Tuning a minibinder against a PadR family transcriptional regulator

The surface covered by this binder was a largely helical patch on a PadR family transcriptional regulator from Oceanicaulis. Small residues and an exposed tyrosine lay along it, with charged side chains, strands and loops around its edges. The binder was an 84-residue helical miniprotein. Nothing was tested at the bench: every structure and every change in binding was a model's prediction.

Target sequence: MTDSEAKLDRQMRKGLLGLAALSALAGSPQHGYALAQSLHAVFGASIPEGTLYPLLSGFEAEGWVGTEWDTSRPGPARKVYKITESGREALQRLGTRFAHLADAIQEGF

Starting binder sequence: KFKMAYDFVKGFQGHRPGNPEKFKKGSKLADDFAEALEKAKTDEEIEEAIEETVEELYKIIGDDDEDDKEDATDVLFKIVKKEQ

Co-folded model of the target and the binder:
């Protein structure tokens, strides 16, 4: 992979991280560690906490995810993220836009 | 009052078990941030408080990526404006 290609790939992955996170949460509620693992599997790279936490906090502020504290395990409580109906609607709109962009890029315009 | 903004700062290091010194630093930072927000009278003062807080927060977690700090600053500003 060239340096220019690697740069575009990083920019693309960072731009898609929010959509991927919402998509993962639409599949199931998850605490931050599980979500980071899900995203790592999709992107092939670790997602720093400094990158992911502001994204999830922004979703919470927007009303796209809700949070609950899980204290069922020993140790510190863990925040569990769950997509809301508003978040599902946003995911659907953004997913439709993404699909259109992907088709256009592949076909030429 | 600014609960979500406070929780942003305090909760950031709460997702990471285990370093008591970092937890203590993060908790003090959240308290100082809340005080700065209560004193701020202009959007410029709010923005300065946020930028300073994010810079210190990212030092605590050991992340010096300028794009990550900008993203955090933008999110925290939105939270503060919603809570005013």
């Amino acid at each position: 992979m060239t340096d220019s290609e690697a740069k575009l790939d990083r920019q693309m992955r960072k731009g898609l991280l929010g959509l991927a996170a919402l998509s993962a949460l639409a599949g199931s509620p998850q605490h931050g560690y599980a979500l980071a693992q899900s995203l790592h599997a999709v992107f092939g790279a670790s997602i720093p906490e400094g990158t992911l936490y502001p994204l999830l906090s922004g979703f919470e502020a927007e009303g796209w995810v809700g949070t609950e504290w899980d204290t069922s395990r020993p140790g510190p409580a863990r925040k569990v993220y769950k997509i809301t109906e508003s978040g599902r609607e946003a995911l659907q709109r953004l997913g439709t836009r993404f699909a259109h962009l992907a088709d256009a890029i592949q076909e030429g315009f | 009052k600014f609960k979500m903004a406070y929780d942003f700062v305090k909760g950031f290091q709460g997702h990471r078990p285990g370093n008591p010194e970092k937890f203590k630093k993060g908790s003090k930072l959240a308290d100082d941030f809340a005080e700065a927000l209560e004193k701020a009278k202009t959007d410029e003062e709010i923005e300065e408080a946020i930028e300073e807080t994010v810079e210190e927060l990212y030092k605590i977690i050991g992340d010096d990526d300028e794009d990550d700090k900008e993203d955090a600053t933008d999110v925290l500003f939105k939270i503060v404006k919603k809570e005013q």

In the starting design, which served as the first lead, helix 1 laid Met4, Phe8, Phe12 and His15 along the target. Tyr58 reached in from helix 3, and helix 4 added a mix of nonpolar packing and salt bridges.

1. The first round combined R16N and Y58Q, and came out far behind in the prediction. Binder Arg16, in a loop, had formed a salt bridge with target Glu49, while binder Tyr58 had rested on target Gly50 and hydrogen-bonded to its backbone. The variant could not be placed reliably on the target. Losing the charge, the ring or both may have been responsible.

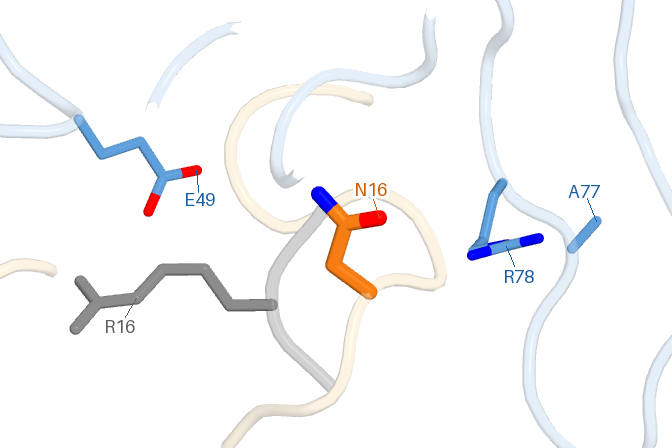
R16N near target Glu49, Ala77 and Arg78, overlaid on the earlier pose, with the old side chain gray, the new one orange and target residues blue. The close-ups each come from a single predicted structure, whose polar contacts are dashed; the text goes by what most predictions agree on, which may be fewer bonds.

2. F8T with K82H was expected to hurt badly. Binder Phe8 had covered target Tyr53, Pro54 and Ser57, and Lys82 on binder helix 4 had engaged the target's Ala61 backbone and Glu62 carboxylate. No dependable pose emerged. Threonine offers much less surface than phenylalanine, and histidine is shorter than lysine and mostly neutral, so either could have contributed.

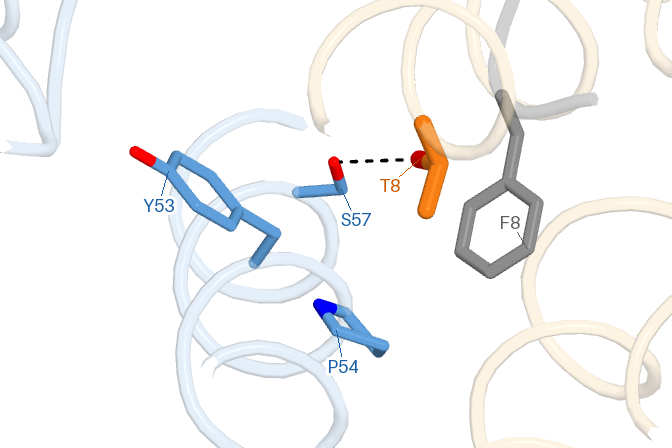
F8T beside target Tyr53, Pro54 and Ser57.

3. F12V and Y58E together fell far behind the current lead in the prediction. Binder Phe12 had spanned target Glu49, Gly50, Tyr53 and Pro54, sharing the glycine with binder Tyr58. The new arrangement was uncertain. Glycine leaves backbone exposed for a flat ring to cover, and removing both rings plausibly left that surface bare.

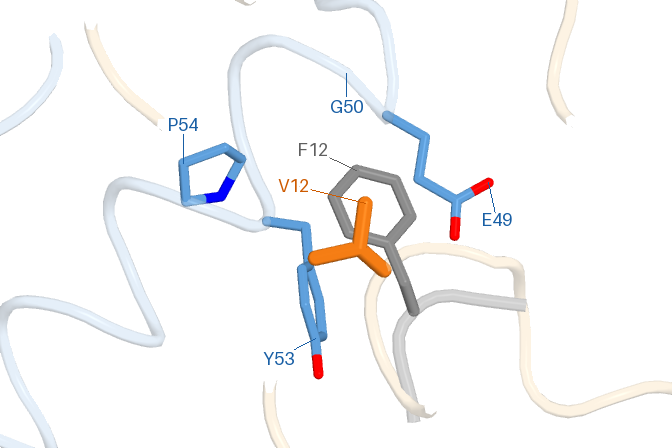
F12V overlaid on the earlier pose, with target Glu49, Gly50, Tyr53 and Pro54.

4. M4D plus D63N was expected to hurt. Binder Met4 had lain against target Glu60 and Ala61, while Asp63, in a binder loop, had only grazed target Gly50 and Thr51. An aspartate near Glu60 might be repelled, but the variant had no trustworthy pose, and the two mutations were not separated.

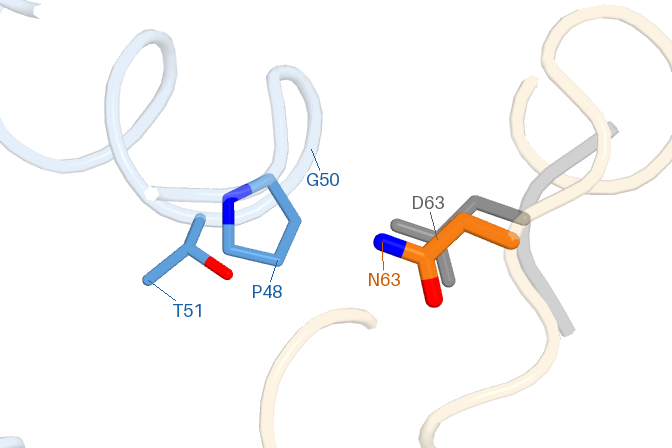
D63N near target Pro48, Gly50 and Thr51.

5. V75L, made alone, came out behind in the prediction. Val75 on binder helix 4 had sat against target Pro54 and Ser57, and with leucine the docking became uncertain. Both side chains are nonpolar, so the likely problem was fitting a longer one between closely spaced helices.

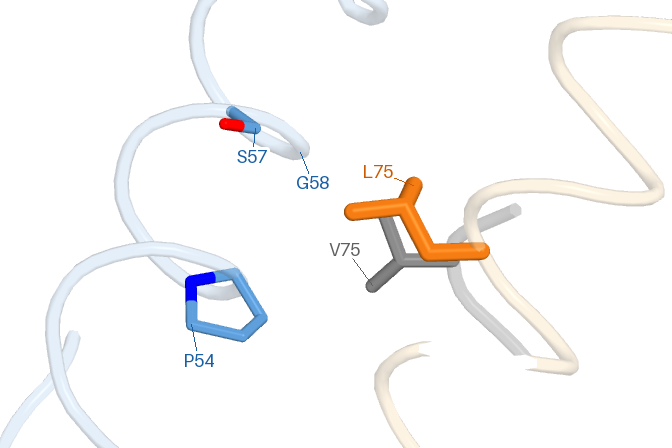
V75L facing target Pro54, Ser57 and Gly58.

6. G11V and D63H together came out ahead in the prediction. On binder helix 1, Gly11 had scarcely reached target Tyr53, whereas valine nestled against Tyr53 and Lys79. Binder His63 settled on target Pro48 and Gly50, replacing aspartate's glancing contact. Binder Asp7 and Lys10 also picked up target Trp69, although binder Phe8, Val75 and Ile79 lost some packing. Either mutation may have filled unused space, and both were carried into the current lead.

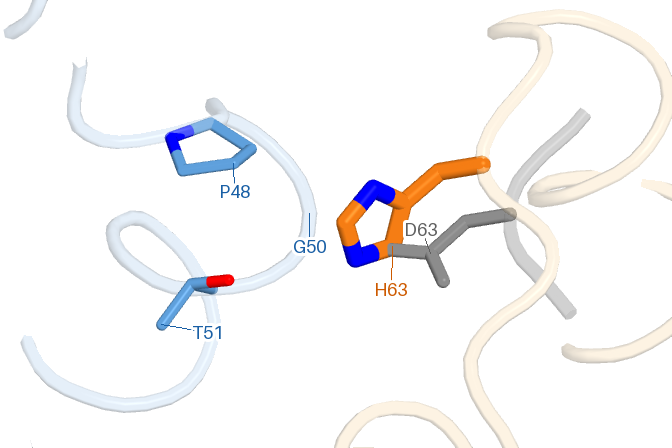
D63H near target Pro48, Gly50 and Thr51.

7. The pairing of M4L and Y58T was expected to hurt severely. Binder Met4 had still touched target Glu60 and Ala61, and binder Tyr58 had still held target Gly50. No convincing placement was found for the variant. Threonine keeps a hydroxyl but probably lacks the reach for tyrosine's hydrogen bond, and leucine's share of the loss was unknown.

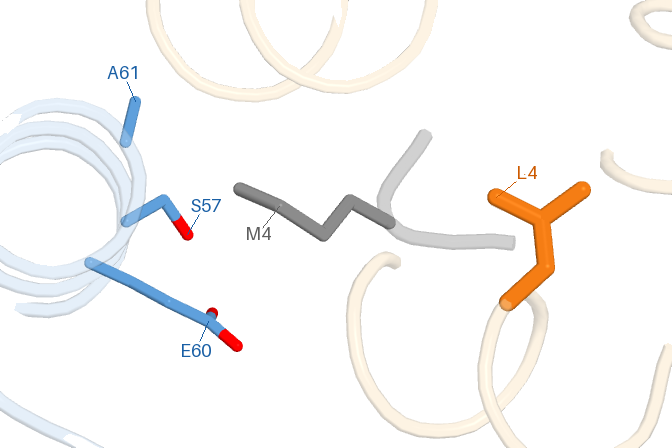
M4L overlaid on the earlier pose, with target Ser57, Glu60 and Ala61.

8. R16Y on its own left the design behind in the prediction. The binder's arginine had paired with target Glu49, while the tyrosine found no lasting contact. The simplest reading was that a salt bridge had been given up with nothing gained in return.

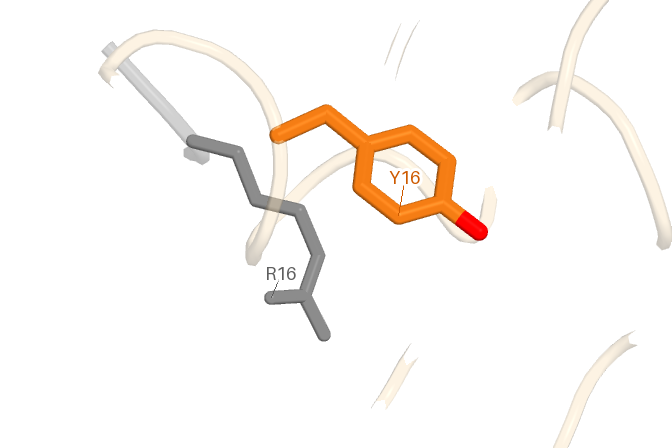
R16Y with the old binder overlaid on the new pose and no target residue near enough to draw.

9. D7E with H15G was expected to hurt. Binder Asp7 had leaned on and hydrogen-bonded to target Trp69, but glutamate merely brushed target Tyr53. Binder His15 had touched target Tyr33 and Tyr53 and hydrogen-bonded to Glu49 and Tyr53, and glycine kept none of this. Binder Phe8 regained Tyr53, yet binder Lys10 and Val11 lost their packing, suggesting that helix 1 had shifted.

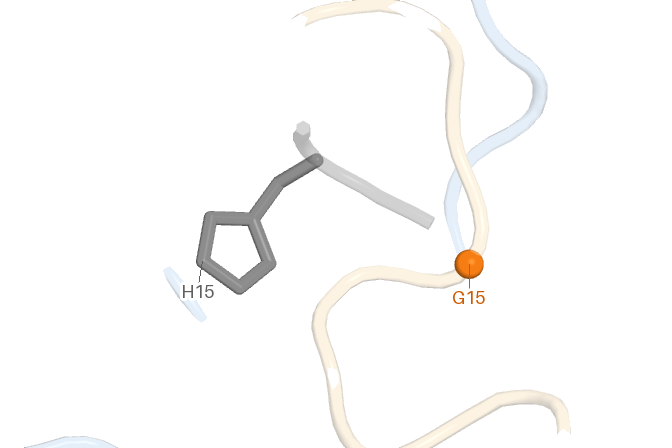
H15G with the old binder overlaid on the new pose and no target residue within drawing range.

10. F12Y and K82I put the design far behind in the prediction. Binder Phe12 had pressed on target Glu49 and Tyr53, and binder Lys82 had hydrogen-bonded to the backbone of target Ala61. The variant's position was unresolved. An isoleucine side chain cannot make that bond, and the added hydroxyl might have crowded a snug site.

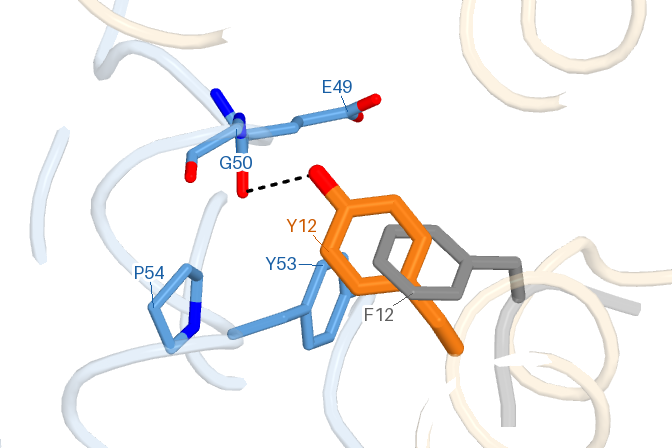
F12Y among target Glu49, Gly50, Tyr53 and Pro54.

11. This round joined D7K to I61E, and was expected to hurt greatly. Binder Asp7 had held target Trp69, while Ile61 on binder helix 3 had skimmed target Glu49 and Gly50. With no reliable pose, charge repulsion was only a plausible explanation: the new lysine would lie near target Lys79, and the new glutamate near target Glu49.

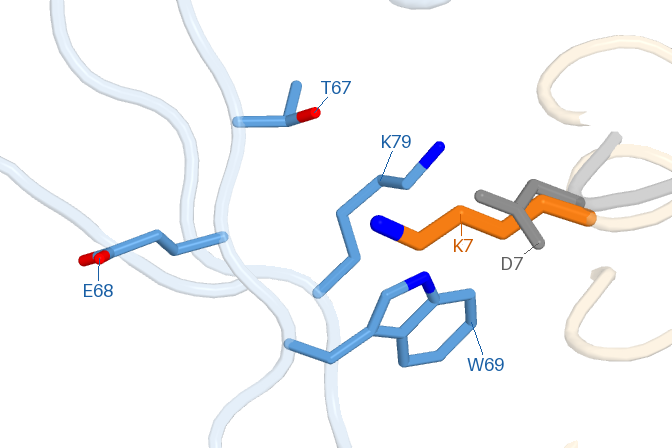
D7K overlaid on the earlier pose, with target Thr67, Glu68, Trp69 and Lys79.

12. R16Y, now paired with F23Y, came out ahead in the prediction. The binder gave up Arg16's salt bridge to target Glu49 and, on helix 2, Phe23's packing against target Pro76. Neither tyrosine made a steady contact, though binder Val11 gained target Trp69. Comparison with round 8 pointed to F23Y as the difference, at least alongside Tyr16, but the contacts did not explain why. Both mutations joined the current lead.

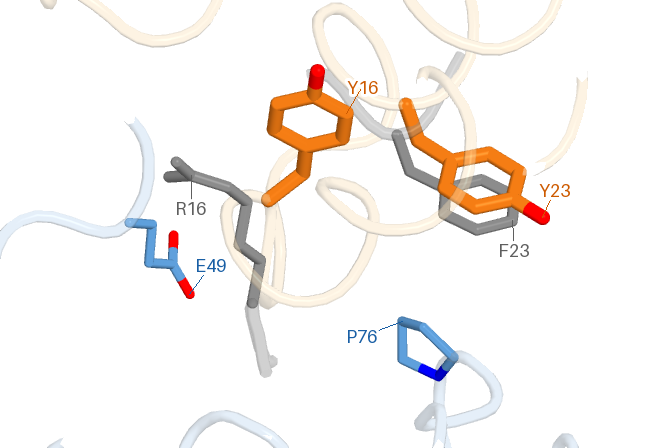
F23Y and R16Y with target Glu49 and Pro76.

13. D7E plus G14P finished behind in the prediction. Binder Glu7 kept aspartate's hold on target Trp69 and added a salt bridge to Lys79, but also approached the target's like-charged Glu60. Binder Pro14 met target Arg78, where glycine had grazed Pro76, and binder Lys10 lost Trp69. Repulsion, or proline straining helix 1, may have outweighed the gains.

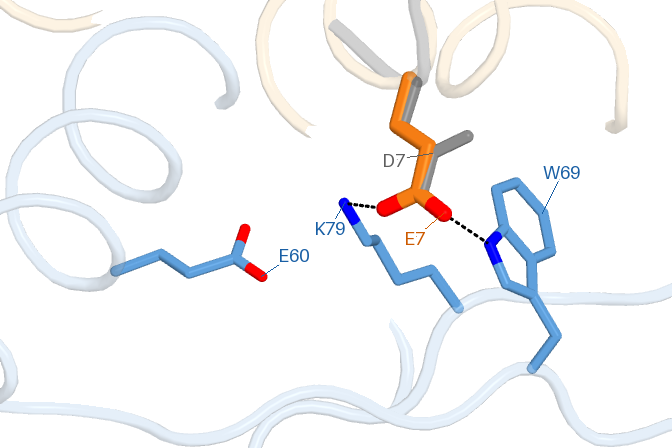
D7E among target Glu60, Trp69 and Lys79.

14. G14P with E38K was expected to hurt. Binder Pro14 lay against target Pro76 and Arg78, more than glycine had managed, while position 38 on binder helix 2 made no steady contact in either form. Both proline variants had now trailed, consistent with a backbone penalty, although neither tested the proline alone.

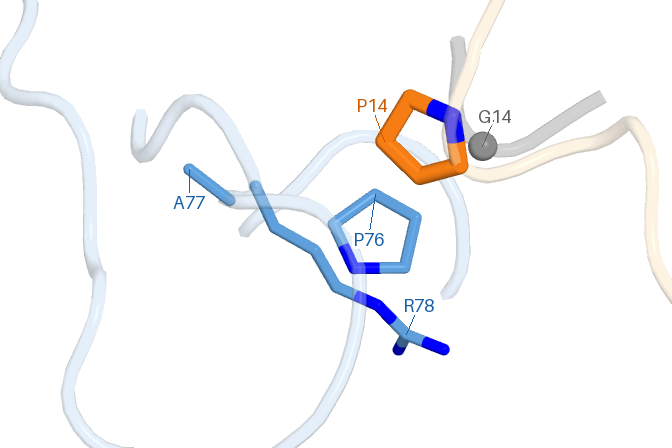
G14P beside target Pro76, Ala77 and Arg78.

15. The single mutation G26L was expected to help. Neither glycine nor leucine at this site on binder helix 2 had a stable target contact. Elsewhere, binder Asp7 gained a salt bridge to target Lys79, and binder Tyr16 packed against target Glu49, taking over a hydrogen bond to it from binder His15. Leucine favors helices more than glycine does, so it may have steadied the fold behind the interface. It was kept in the current lead.

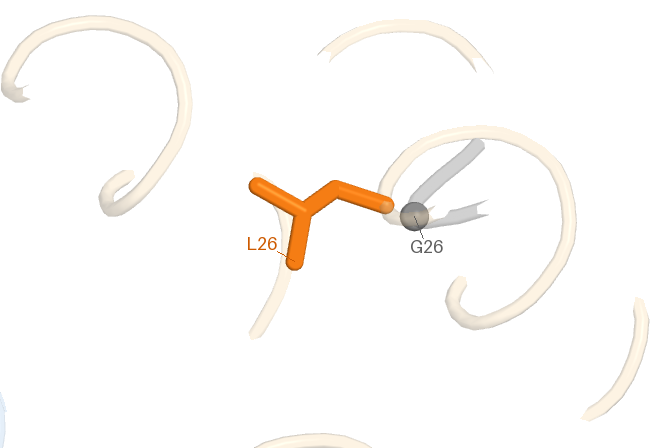
G26L, with no target residue close enough to show.

16. With D7L and D71Y, the design landed far behind in the prediction. Binder Leu7 still touched target Trp69 but lacked aspartate's hydrogen bond to it and salt bridge to Lys79. On binder helix 4, Tyr71 reached target Pro54 and Leu55, where Asp71 had no steady partner. Binder Asp65 gained a salt bridge to target Lys14, while binder Val11 and Gln13 lost packing. The new contacts apparently could not replace the old.

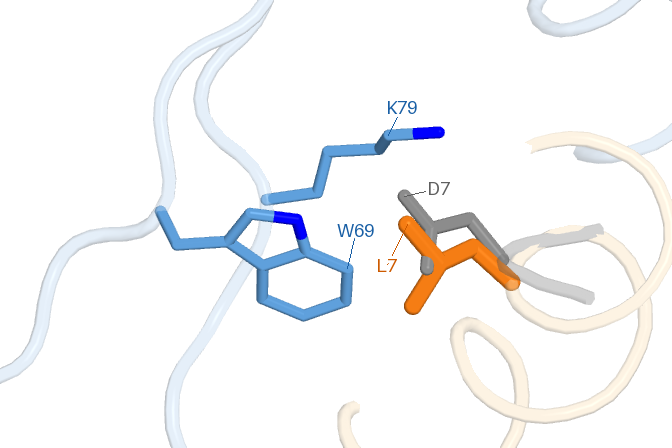
D7L beside target Trp69 and Lys79.

17. Y23E and D67L together were expected to hurt. Binder Tyr23 by now rested on target Pro76, as did its glutamate replacement. On binder helix 4, Leu67 lost aspartate's faint contact with target Lys14. Farther off, binder Asp7 lost its bridge to target Lys79 and binder Tyr16 its packing on target Glu49, suggesting an indirect effect.

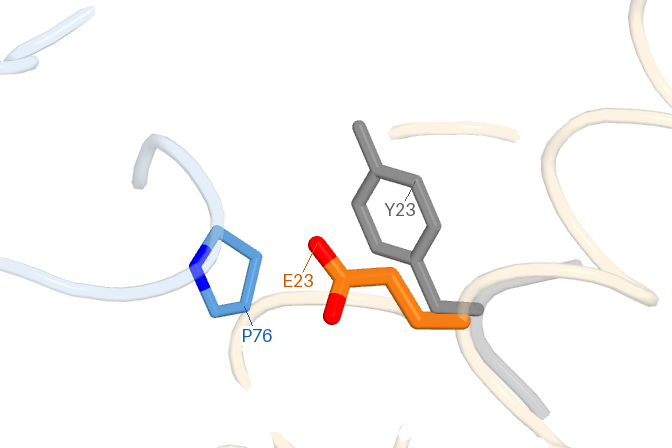
Y23E next to target Pro76.

18. D7S with V75Y came out far behind in the prediction. Binder Ser7 hardly reached target Trp69 and Lys79, both of which aspartate had held. Binder Tyr75 kept valine's contact with target Ser57 but lost Gly58, and binder Met4 and Lys82 both let go of target Ala61. The bulky ring may have wedged the helices apart, though its effect could not be separated from the serine's.

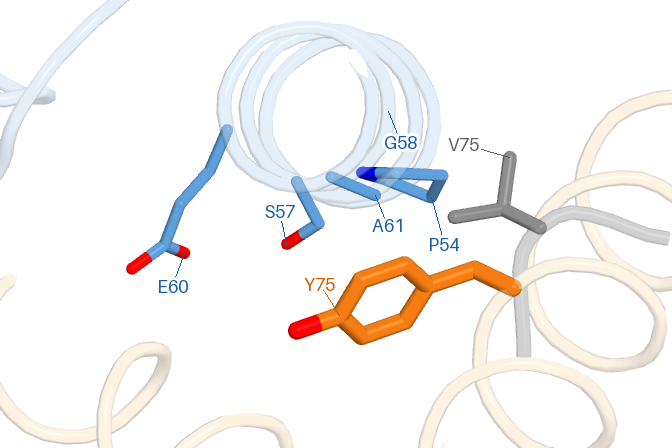
V75Y facing target Pro54, Ser57, Gly58, Glu60 and Ala61.

The best design overall was the one from round 15, carrying G11V, R16Y, F23Y, G26L and D63H. It came out far ahead of the start in the prediction, and its interface was modelled with confidence.

Final binder sequence: KFKMAYDFVKVFQGHYPGNPEKYKKLSKLADDFAEALEKAKTDEEIEEAIEETVEELYKIIGHDDEDDKEDATDVLFKIVKKEQ

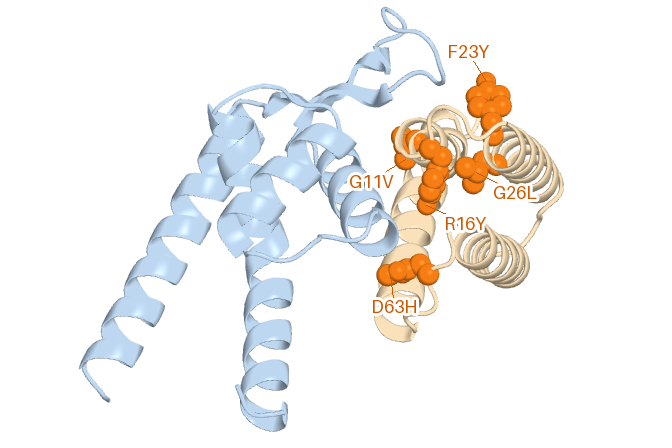
The final complex, with the target pale blue, the binder pale orange and the side chains that differ from the start as orange spheres.

The predictions favored a binder that covered the target's Gly50, Tyr53 and Pro54 with aromatic rings, supplied by Phe8, Phe12 and Tyr58, with His15 hydrogen-bonding alongside. Every variant that altered these fell behind, although each also carried a second mutation. Around that core, the favored design had valine at binder position 11 against target Tyr53, Trp69 and Lys79, and histidine at 63 over target Pro48 and Gly50. Compact valine suited binder position 75 better than leucine did.

At the rim, the predictions favored a short acid at binder position 7, able to engage target Trp69 and Lys79 together. Binder Met4 and Lys82 held target Ala61, while binder Asp68 and Lys78, never varied, paired with target Lys14 and Glu62 respectively. Tyrosine at binder position 16 was favored only in company with Tyr23, and leucine at 26 was preferred to glycine even without a steady target contact. The modelled results argued against shrinking the central rings, adding bulk at 75, putting proline at 14, or bringing like charges together across the interface.